# Shaping a minibinder against the RQC P-site tRNA stabilizing factor

A methionine on a strand of the bacterial RQC P-site tRNA stabilizing factor marks the site studied here, a patch of nonpolar side chains bordered by charged ones.

Target sequence: MRLDKFLKISRIIKRRTVAKEFAESERAFINGRLAKPSSEVKKGDIITLKMGDKELTFEVLDVRENVKANEAKNLYRIIE

The starting binder has 75 residues: QHLMSIKELLKKVKELKKKVEEAAKEPEGYDPFTVVMVKSLLKDVKRQAKEGKKASKKDQETFDLLIKYYKKQYQ

Structure prediction before any mutation:
Amino acid sequence: MRLDKFLKISRIIKRRTVAKEFAESERAFINGRLAKPSSEVKKGDIITLKMGDKELTFEVLDVRENVKANEAKNLYRIIE
Amino acid sequence: QHLMSIKELLKKVKELKKKVEEAAKEPEGYDPFTVVMVKSLLKDVKRQAKEGKKASKKDQETFDLLIKYYKKQYQ
Repeated sequence: MRLDKFLKISRIIKRRTVAKEFAESERAFINGRLAKPSSEVKKGDIITLKMGDKELTFEVLDVRENVKANEAKNLYRIIE
Repeated sequence: QHLMSIKELLKKVKELKKKVEEAAKEPEGYDPFTVVMVKSLLKDVKRQAKEGKKASKKDQETFDLLIKYYKKQYQ
């Protein structure tokens, strides 16, 4: 699944256009490597999102479509 | 060009945190990215205020970016 789509489906970034802009701005990393909006996201991936010197790191627990808002938290586990 | 005082920045970050946490009471309002970012920023700004330091340009820029992204998600 594309990174920008995963960020939207998991509701980590609610709007896909904002998720795409975020990843295009060199602020998203998958397993320590700079990612693009189109980068593939798989179960077990460690994703880091940066804003300035602040960051959110999470593990991908599941990659599926058609996730309800109250179930979106089940797709990831925030680290730290 | 002029930086906010550390007290002004602290107040604004606390206000954003309160707004984000209130919205998070509903699943549709939960914004984990902003929650984590605002908590991390608040921790730094609180520490700087306790140490008697001025508001850093970096923290103010992070706050401005965070506000911009937060607003885009709801507009």

Every statement about binding comes from a prediction, so structures and outcomes alike are computed rather than measured. Each design changes binder residues in the baseline, the best sequence so far. At the start, the binder's second and third helices both reach that methionine, target Met51.

## Design 1: glycine 29 to alanine, lysine 58 to isoleucine, leucine 66 to isoleucine, tyrosine 69 to phenylalanine

Predicted affinity is reduced after these changes, and they are dropped. On the binder's third helix, uncharged Ile58 cannot keep the lysine's salt bridge to target Asp53, although Phe69 adds contact with target Phe22. The binder loop carrying Ala29 also loses a hydrogen bond to target Lys14. Either loss could contribute.

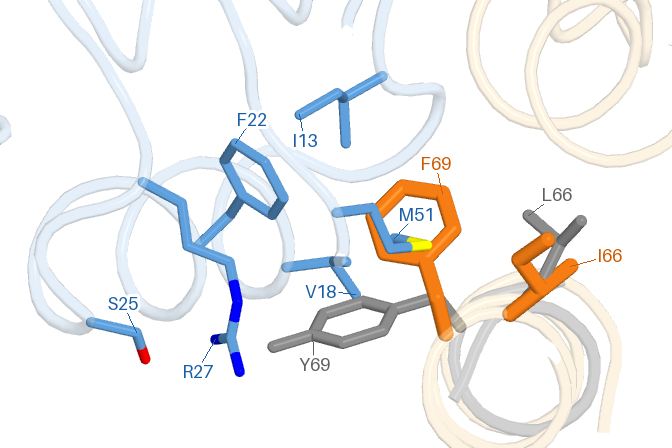
Tyrosine 69 to phenylalanine and leucine 66 to isoleucine (old side chains gray, new orange), with target residues including Val18, Phe22 and Met51 in blue. The close-ups each come from a single predicted structure, whose polar contacts are dashed; the text follows the consensus of the predictions, so the two can differ.

## Design 2: proline 32 to leucine

Once this change is made, the modelled interaction is greatly strengthened. The proline, on the second helix, rests against target Arg11 and Ile12. Leucine forms backbone hydrogen bonds with both and extends to target Leu56, Tyr76 and Ile78, while binder Asp31 gains a hydrogen bond to the backbone of target Lys14. Leucine offers a backbone NH, which proline lacks, and a longer nonpolar reach, and both probably help. This becomes the baseline.

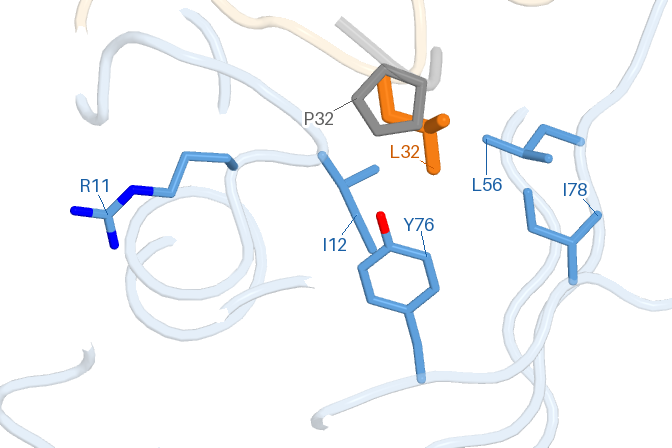
Proline 32 to leucine, with target Arg11, Ile12, Leu56, Tyr76 and Ile78.

## Design 3: glutamate 28 to glutamine, tyrosine 30 to glutamate, phenylalanine 33 to leucine, tyrosine 69 to phenylalanine

These changes are neutral for predicted binding, so the baseline stays. Like the phenylalanine it replaces, binder Leu33 nestles against target Phe22, Leu49 and Leu56. Binder Phe69 keeps all of the tyrosine's partners, suggesting that the hydroxyl is dispensable.

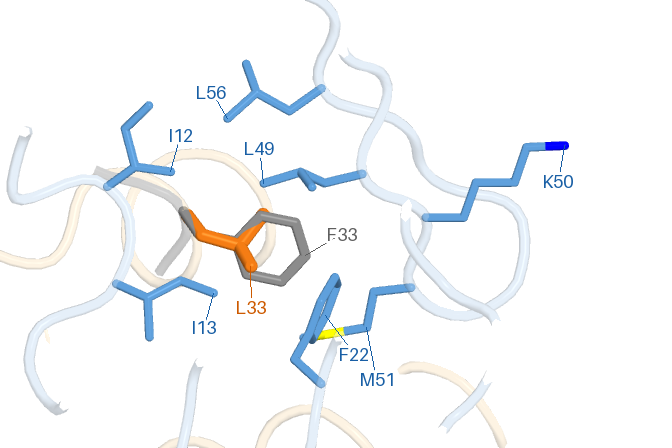
Phenylalanine 33 to leucine, with target Phe22, Leu49 and Leu56.

## Design 4: aspartate 31 to tryptophan, leucine 32 to valine, threonine 62 to tyrosine, leucine 65 to valine

This combination yields a binder predicted to grip far less firmly than the baseline, and it is discarded. The shorter binder Val32 gives up leucine's packing against target Ile12, Leu56, Tyr76 and Ile78. Binder Trp31 lies along the target's loop but lacks aspartate's hydrogen bond to target Lys14. Both losses are plausible causes.

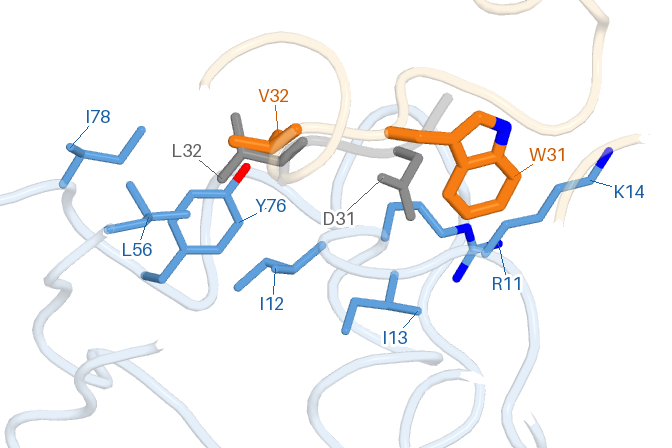
Leucine 32 to valine and aspartate 31 to tryptophan, with target Ile12, Lys14 and Leu56.

## Design 5: glutamate 28 to lysine, valine 36 to leucine, leucine 66 to methionine, lysine 72 to methionine

This variant's computed grip is looser than before, so the baseline holds. Binder Met72 touches target Val18 and Glu21 but cannot replace lysine's salt bridge to the glutamate. Binder Leu32 also loses target Leu56 and Ile78, perhaps crowded by the larger Leu36 one helical turn away.

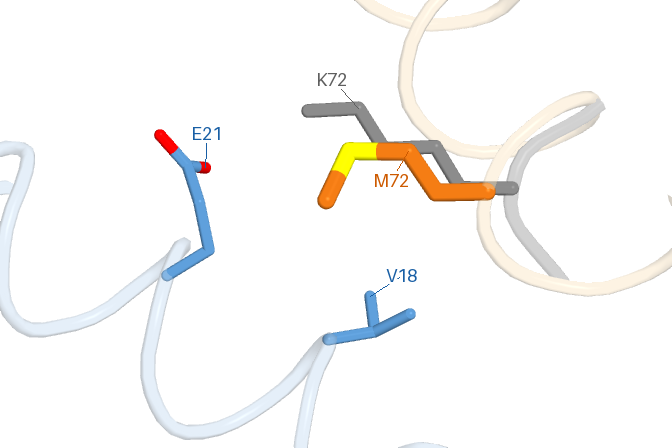
Lysine 72 to methionine, with target Val18 and Glu21.

## Design 6: leucine 32 to isoleucine

Predicted affinity falls after this change, and leucine is retained. Isoleucine keeps the backbone hydrogen bonds and the contact with target Ile12, but no longer reaches target Leu56, Tyr76 or Ile78. The two side chains are isomers, so shape is the likely explanation: isoleucine branches next to the backbone, whereas leucine carries its bulk farther out.

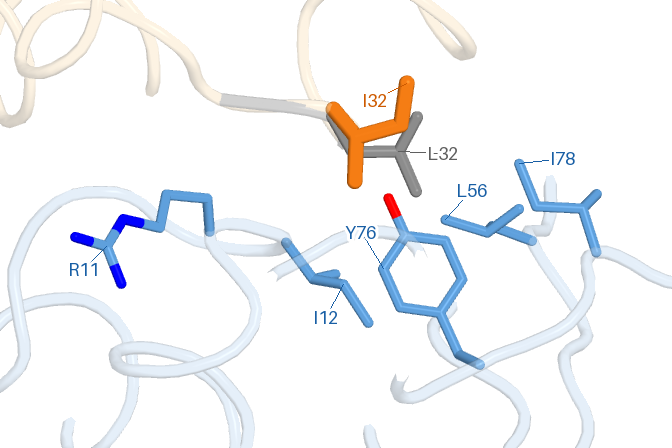
Leucine 32 to isoleucine, with target Ile12, Leu56, Tyr76 and Ile78.

## Design 7: phenylalanine 33 to leucine, serine 40 to glutamate, leucine 65 to valine, tyrosine 74 to glutamate

With these changes made, the modelled interaction is preserved, and the baseline stays. Binder Leu33 again fits among the target's nonpolar residues. Binder Glu74 trades tyrosine's packing against target Lys14 for a salt bridge, a reminder that a new charge pair need not bring a net gain.

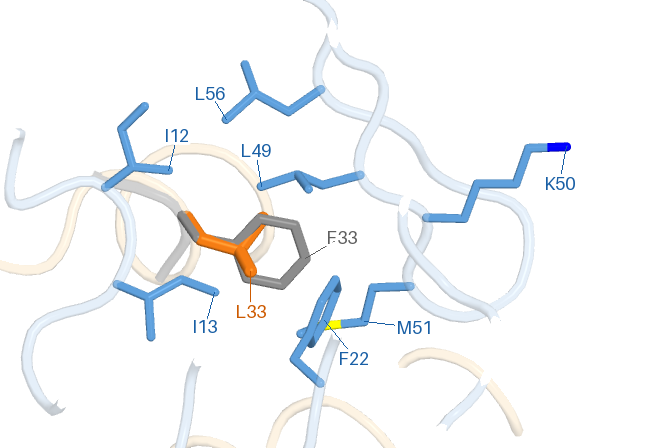
Phenylalanine 33 to leucine, with target Ile13, Phe22, Leu49 and Met51.

## Design 8: tyrosine 30 to arginine, phenylalanine 33 to tyrosine, valine 36 to isoleucine, leucine 65 to isoleucine

These changes hurt predicted binding badly and are dropped. Binder Tyr33 brings a hydroxyl into nonpolar surroundings, which may be costly even though it finds hydrogen bonds to the backbone of target Lys50 and Met51. As in design 5, a larger binder residue 36 accompanies Leu32 parting from target Leu56 and Ile78.

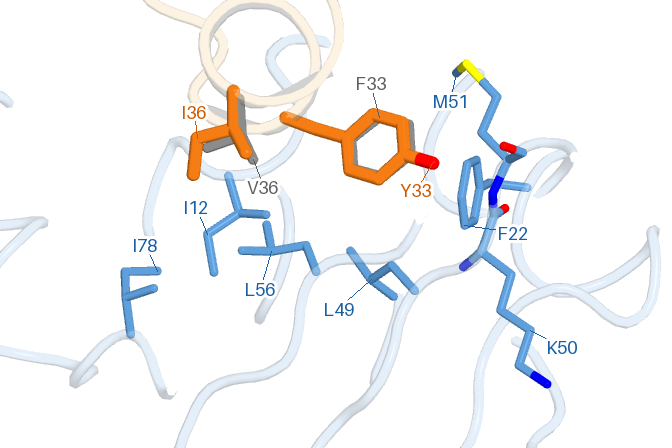
Phenylalanine 33 to tyrosine and valine 36 to isoleucine, with target Lys50, Met51 and Leu56.

## Design 9: aspartate 44 to serine, leucine 65 to aspartate, glutamine 73 to valine, tyrosine 74 to asparagine

This set yields a binder expected to grip more firmly, and all four changes enter the baseline. Binder Asp65 stays against target Met51 and adds a salt bridge to target Arg27. Binder Ser44 replaces a salt bridge to target Lys54 with a hydrogen bond, while binder Asp59 pairs with that lysine. Near the binder's end, Asn74 hydrogen-bonds to target Lys14, and Val73 loses glutamine's hydrogen bonds but still touches target Lys14 and Val18. A better match to the charged border may explain the gain, though no single change can claim it.

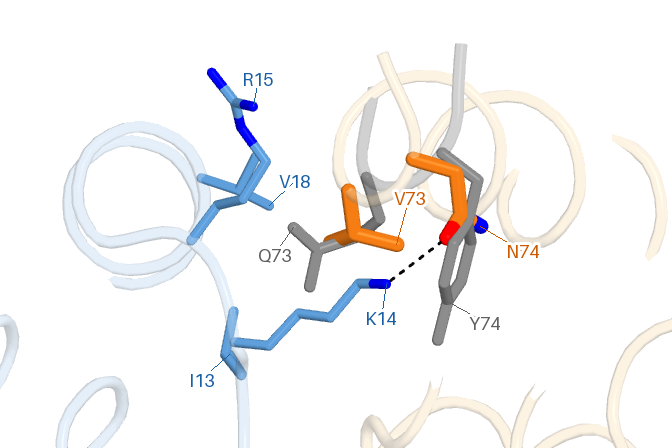
Glutamine 73 to valine and tyrosine 74 to asparagine, with target Lys14, Arg15 and Val18.

## Design 10: serine 40 to leucine

This variant's predicted grip is no tighter or looser than before, so serine stays. Either side chain leans from the second helix onto target Lys54. Binder Ser44 loses its hydrogen bond to that lysine without evident net cost.

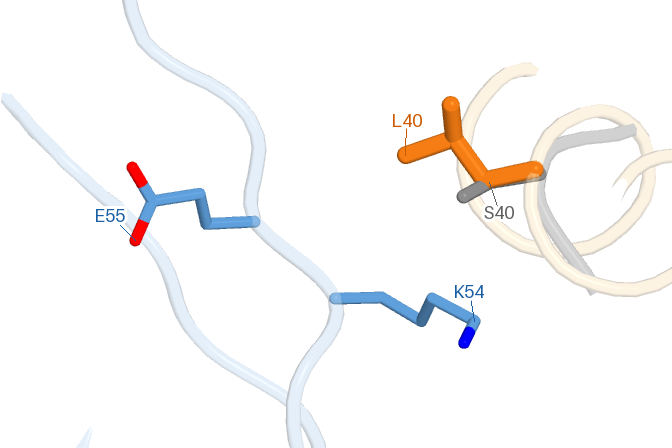
Serine 40 to leucine, with target Lys54 and Glu55.

## Design 11: tyrosine 30 to leucine, aspartate 31 to proline, leucine 32 to tyrosine, aspartate 65 to glutamate

Computed affinity is sharply reduced after these changes, and none is kept. The binder cannot be placed reliably on the target, so no new contacts explain the result. Removing binder Asp31's hydrogen-bonding group while enlarging Leu32 may disrupt the fit.

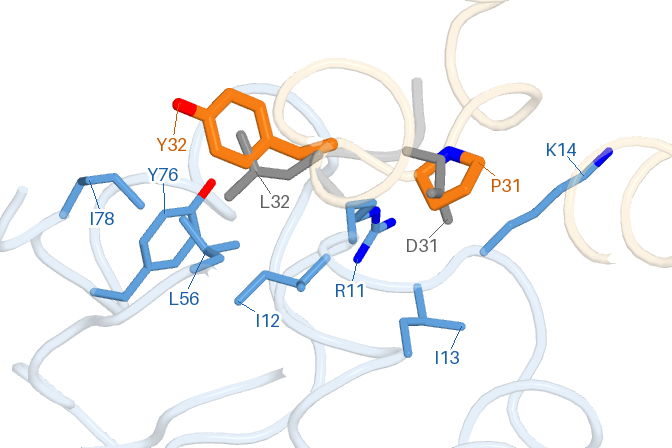
Leucine 32 to tyrosine and aspartate 31 to proline, with target Ile12, Lys14 and Leu56.

## Design 12: leucine 3 to methionine

Once methionine is in place, the predicted interaction is much as in the baseline, which stands. The position lies in a loop near the binder's start, where neither side chain holds a consistent contact with the target.

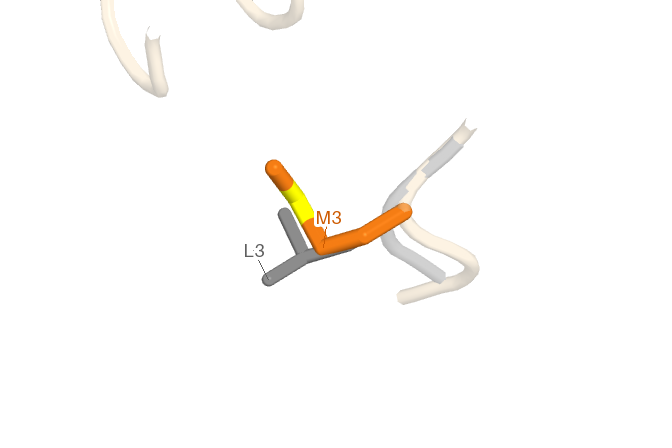
Leucine 3 to methionine, with no target residue near enough to draw.

## Design 13: glycine 29 to asparagine

The change is neutral for modelled binding and is not adopted. Glycine only grazes target Lys14, whereas asparagine makes a backbone hydrogen bond to it. Its binder loop neighbor Glu28 loses such a bond, so the two effects may cancel.

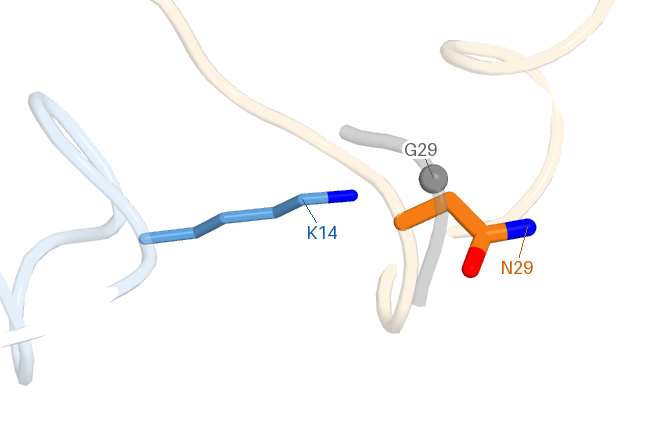
Glycine 29 to asparagine, with target Lys14.

## Design 14: threonine 62 to valine

Valine yields a binder predicted to grip about as firmly as the baseline, so threonine remains. Exchanging a hydroxyl for a methyl on the third helix turns glancing contacts with target Met51 and Lys54 into closer packing. Binder Ser40 loses contact with that lysine, possibly offsetting this.

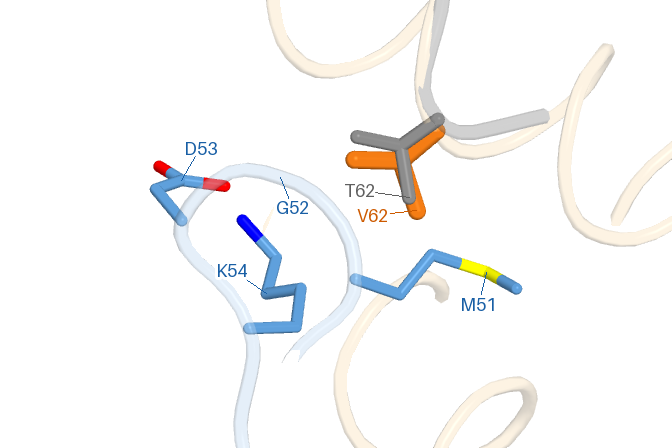
Threonine 62 to valine, with target Met51, Gly52, Asp53 and Lys54.

## Design 15: tyrosine 30 to phenylalanine, phenylalanine 33 to tyrosine, leucine 66 to tyrosine, lysine 72 to arginine

This variant's modelled grip is far looser than before, and it is set aside. Binder Tyr33 loses phenylalanine's contacts with target Leu49 and Leu56, and binder Tyr66 only brushes target Met51, against which leucine sat. Binder Arg72 preserves the salt bridge to target Glu21, but binder Glu28 and Asp31 lose their hydrogen bonds to target Lys14. Tyrosine at 33 is again a suspect, although it is not tested alone.

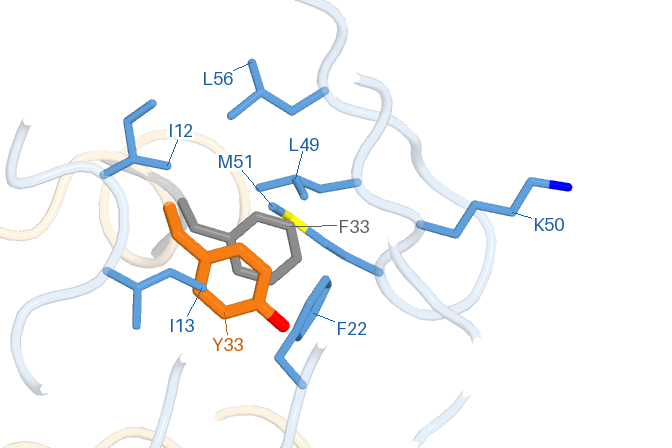
Phenylalanine 33 to tyrosine, with target Phe22, Leu49, Met51 and Leu56.

## Design 16: lysine 12 to arginine

Predicted affinity is essentially unchanged, and lysine stays. Both side chains are positive, and neither engages the target steadily from this position on the binder's first helix.

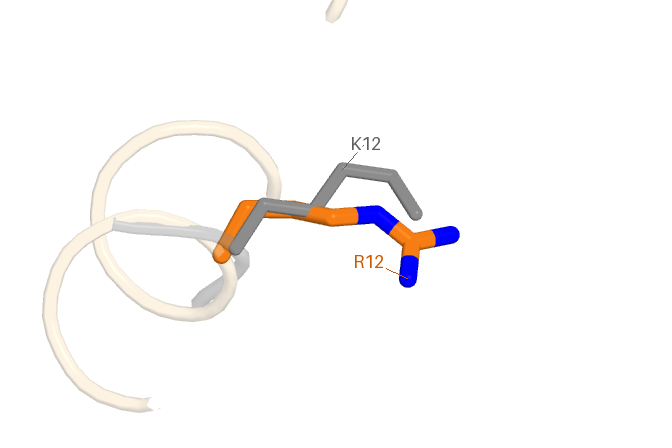
Lysine 12 to arginine, with no target residue close enough to show.

## The resulting binder

The best overall is design 9, predicted to bind far better than the start. It combines proline 32 to leucine with aspartate 44 to serine, leucine 65 to aspartate, glutamine 73 to valine and tyrosine 74 to asparagine.

Final sequence: QHLMSIKELLKKVKELKKKVEEAAKEPEGYDLFTVVMVKSLLKSVKRQAKEGKKASKKDQETFDDLIKYYKKVNQ

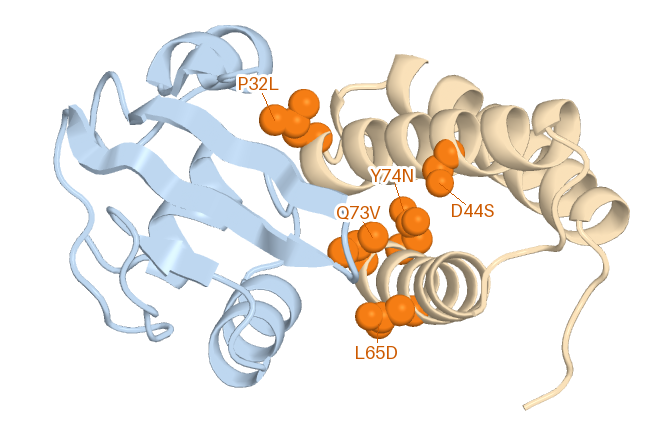
The whole final complex, target pale blue and binder pale orange, with side chains that differ from the start as orange spheres.

## What this target wants

The predictions favor a closely fitted nonpolar center. The clearest preference is for leucine at binder position 32, which bonds to the backbone of target Arg11 and Ile12 while reaching target Leu56, Tyr76 and Ile78. Binder position 33 accepts phenylalanine or leucine, and position 69 tyrosine or phenylalanine, both against target Phe22. Binder Val36 and Leu66 cover target Leu56 and Met51, respectively.

Around that center, the favored binder supplies polar partners: Asp31 and Asn74 for target Lys14, Asp65 for target Arg27, Lys58 for target Asp53, and Lys72 for target Glu21. Support for these is less direct, because it comes from grouped changes.

The predictions argue against proline or isoleucine at binder position 32. With less certainty, they also disfavor valine or tyrosine there, tyrosine at 33, extra bulk at 36, and removing the positive charge at 58 or 72.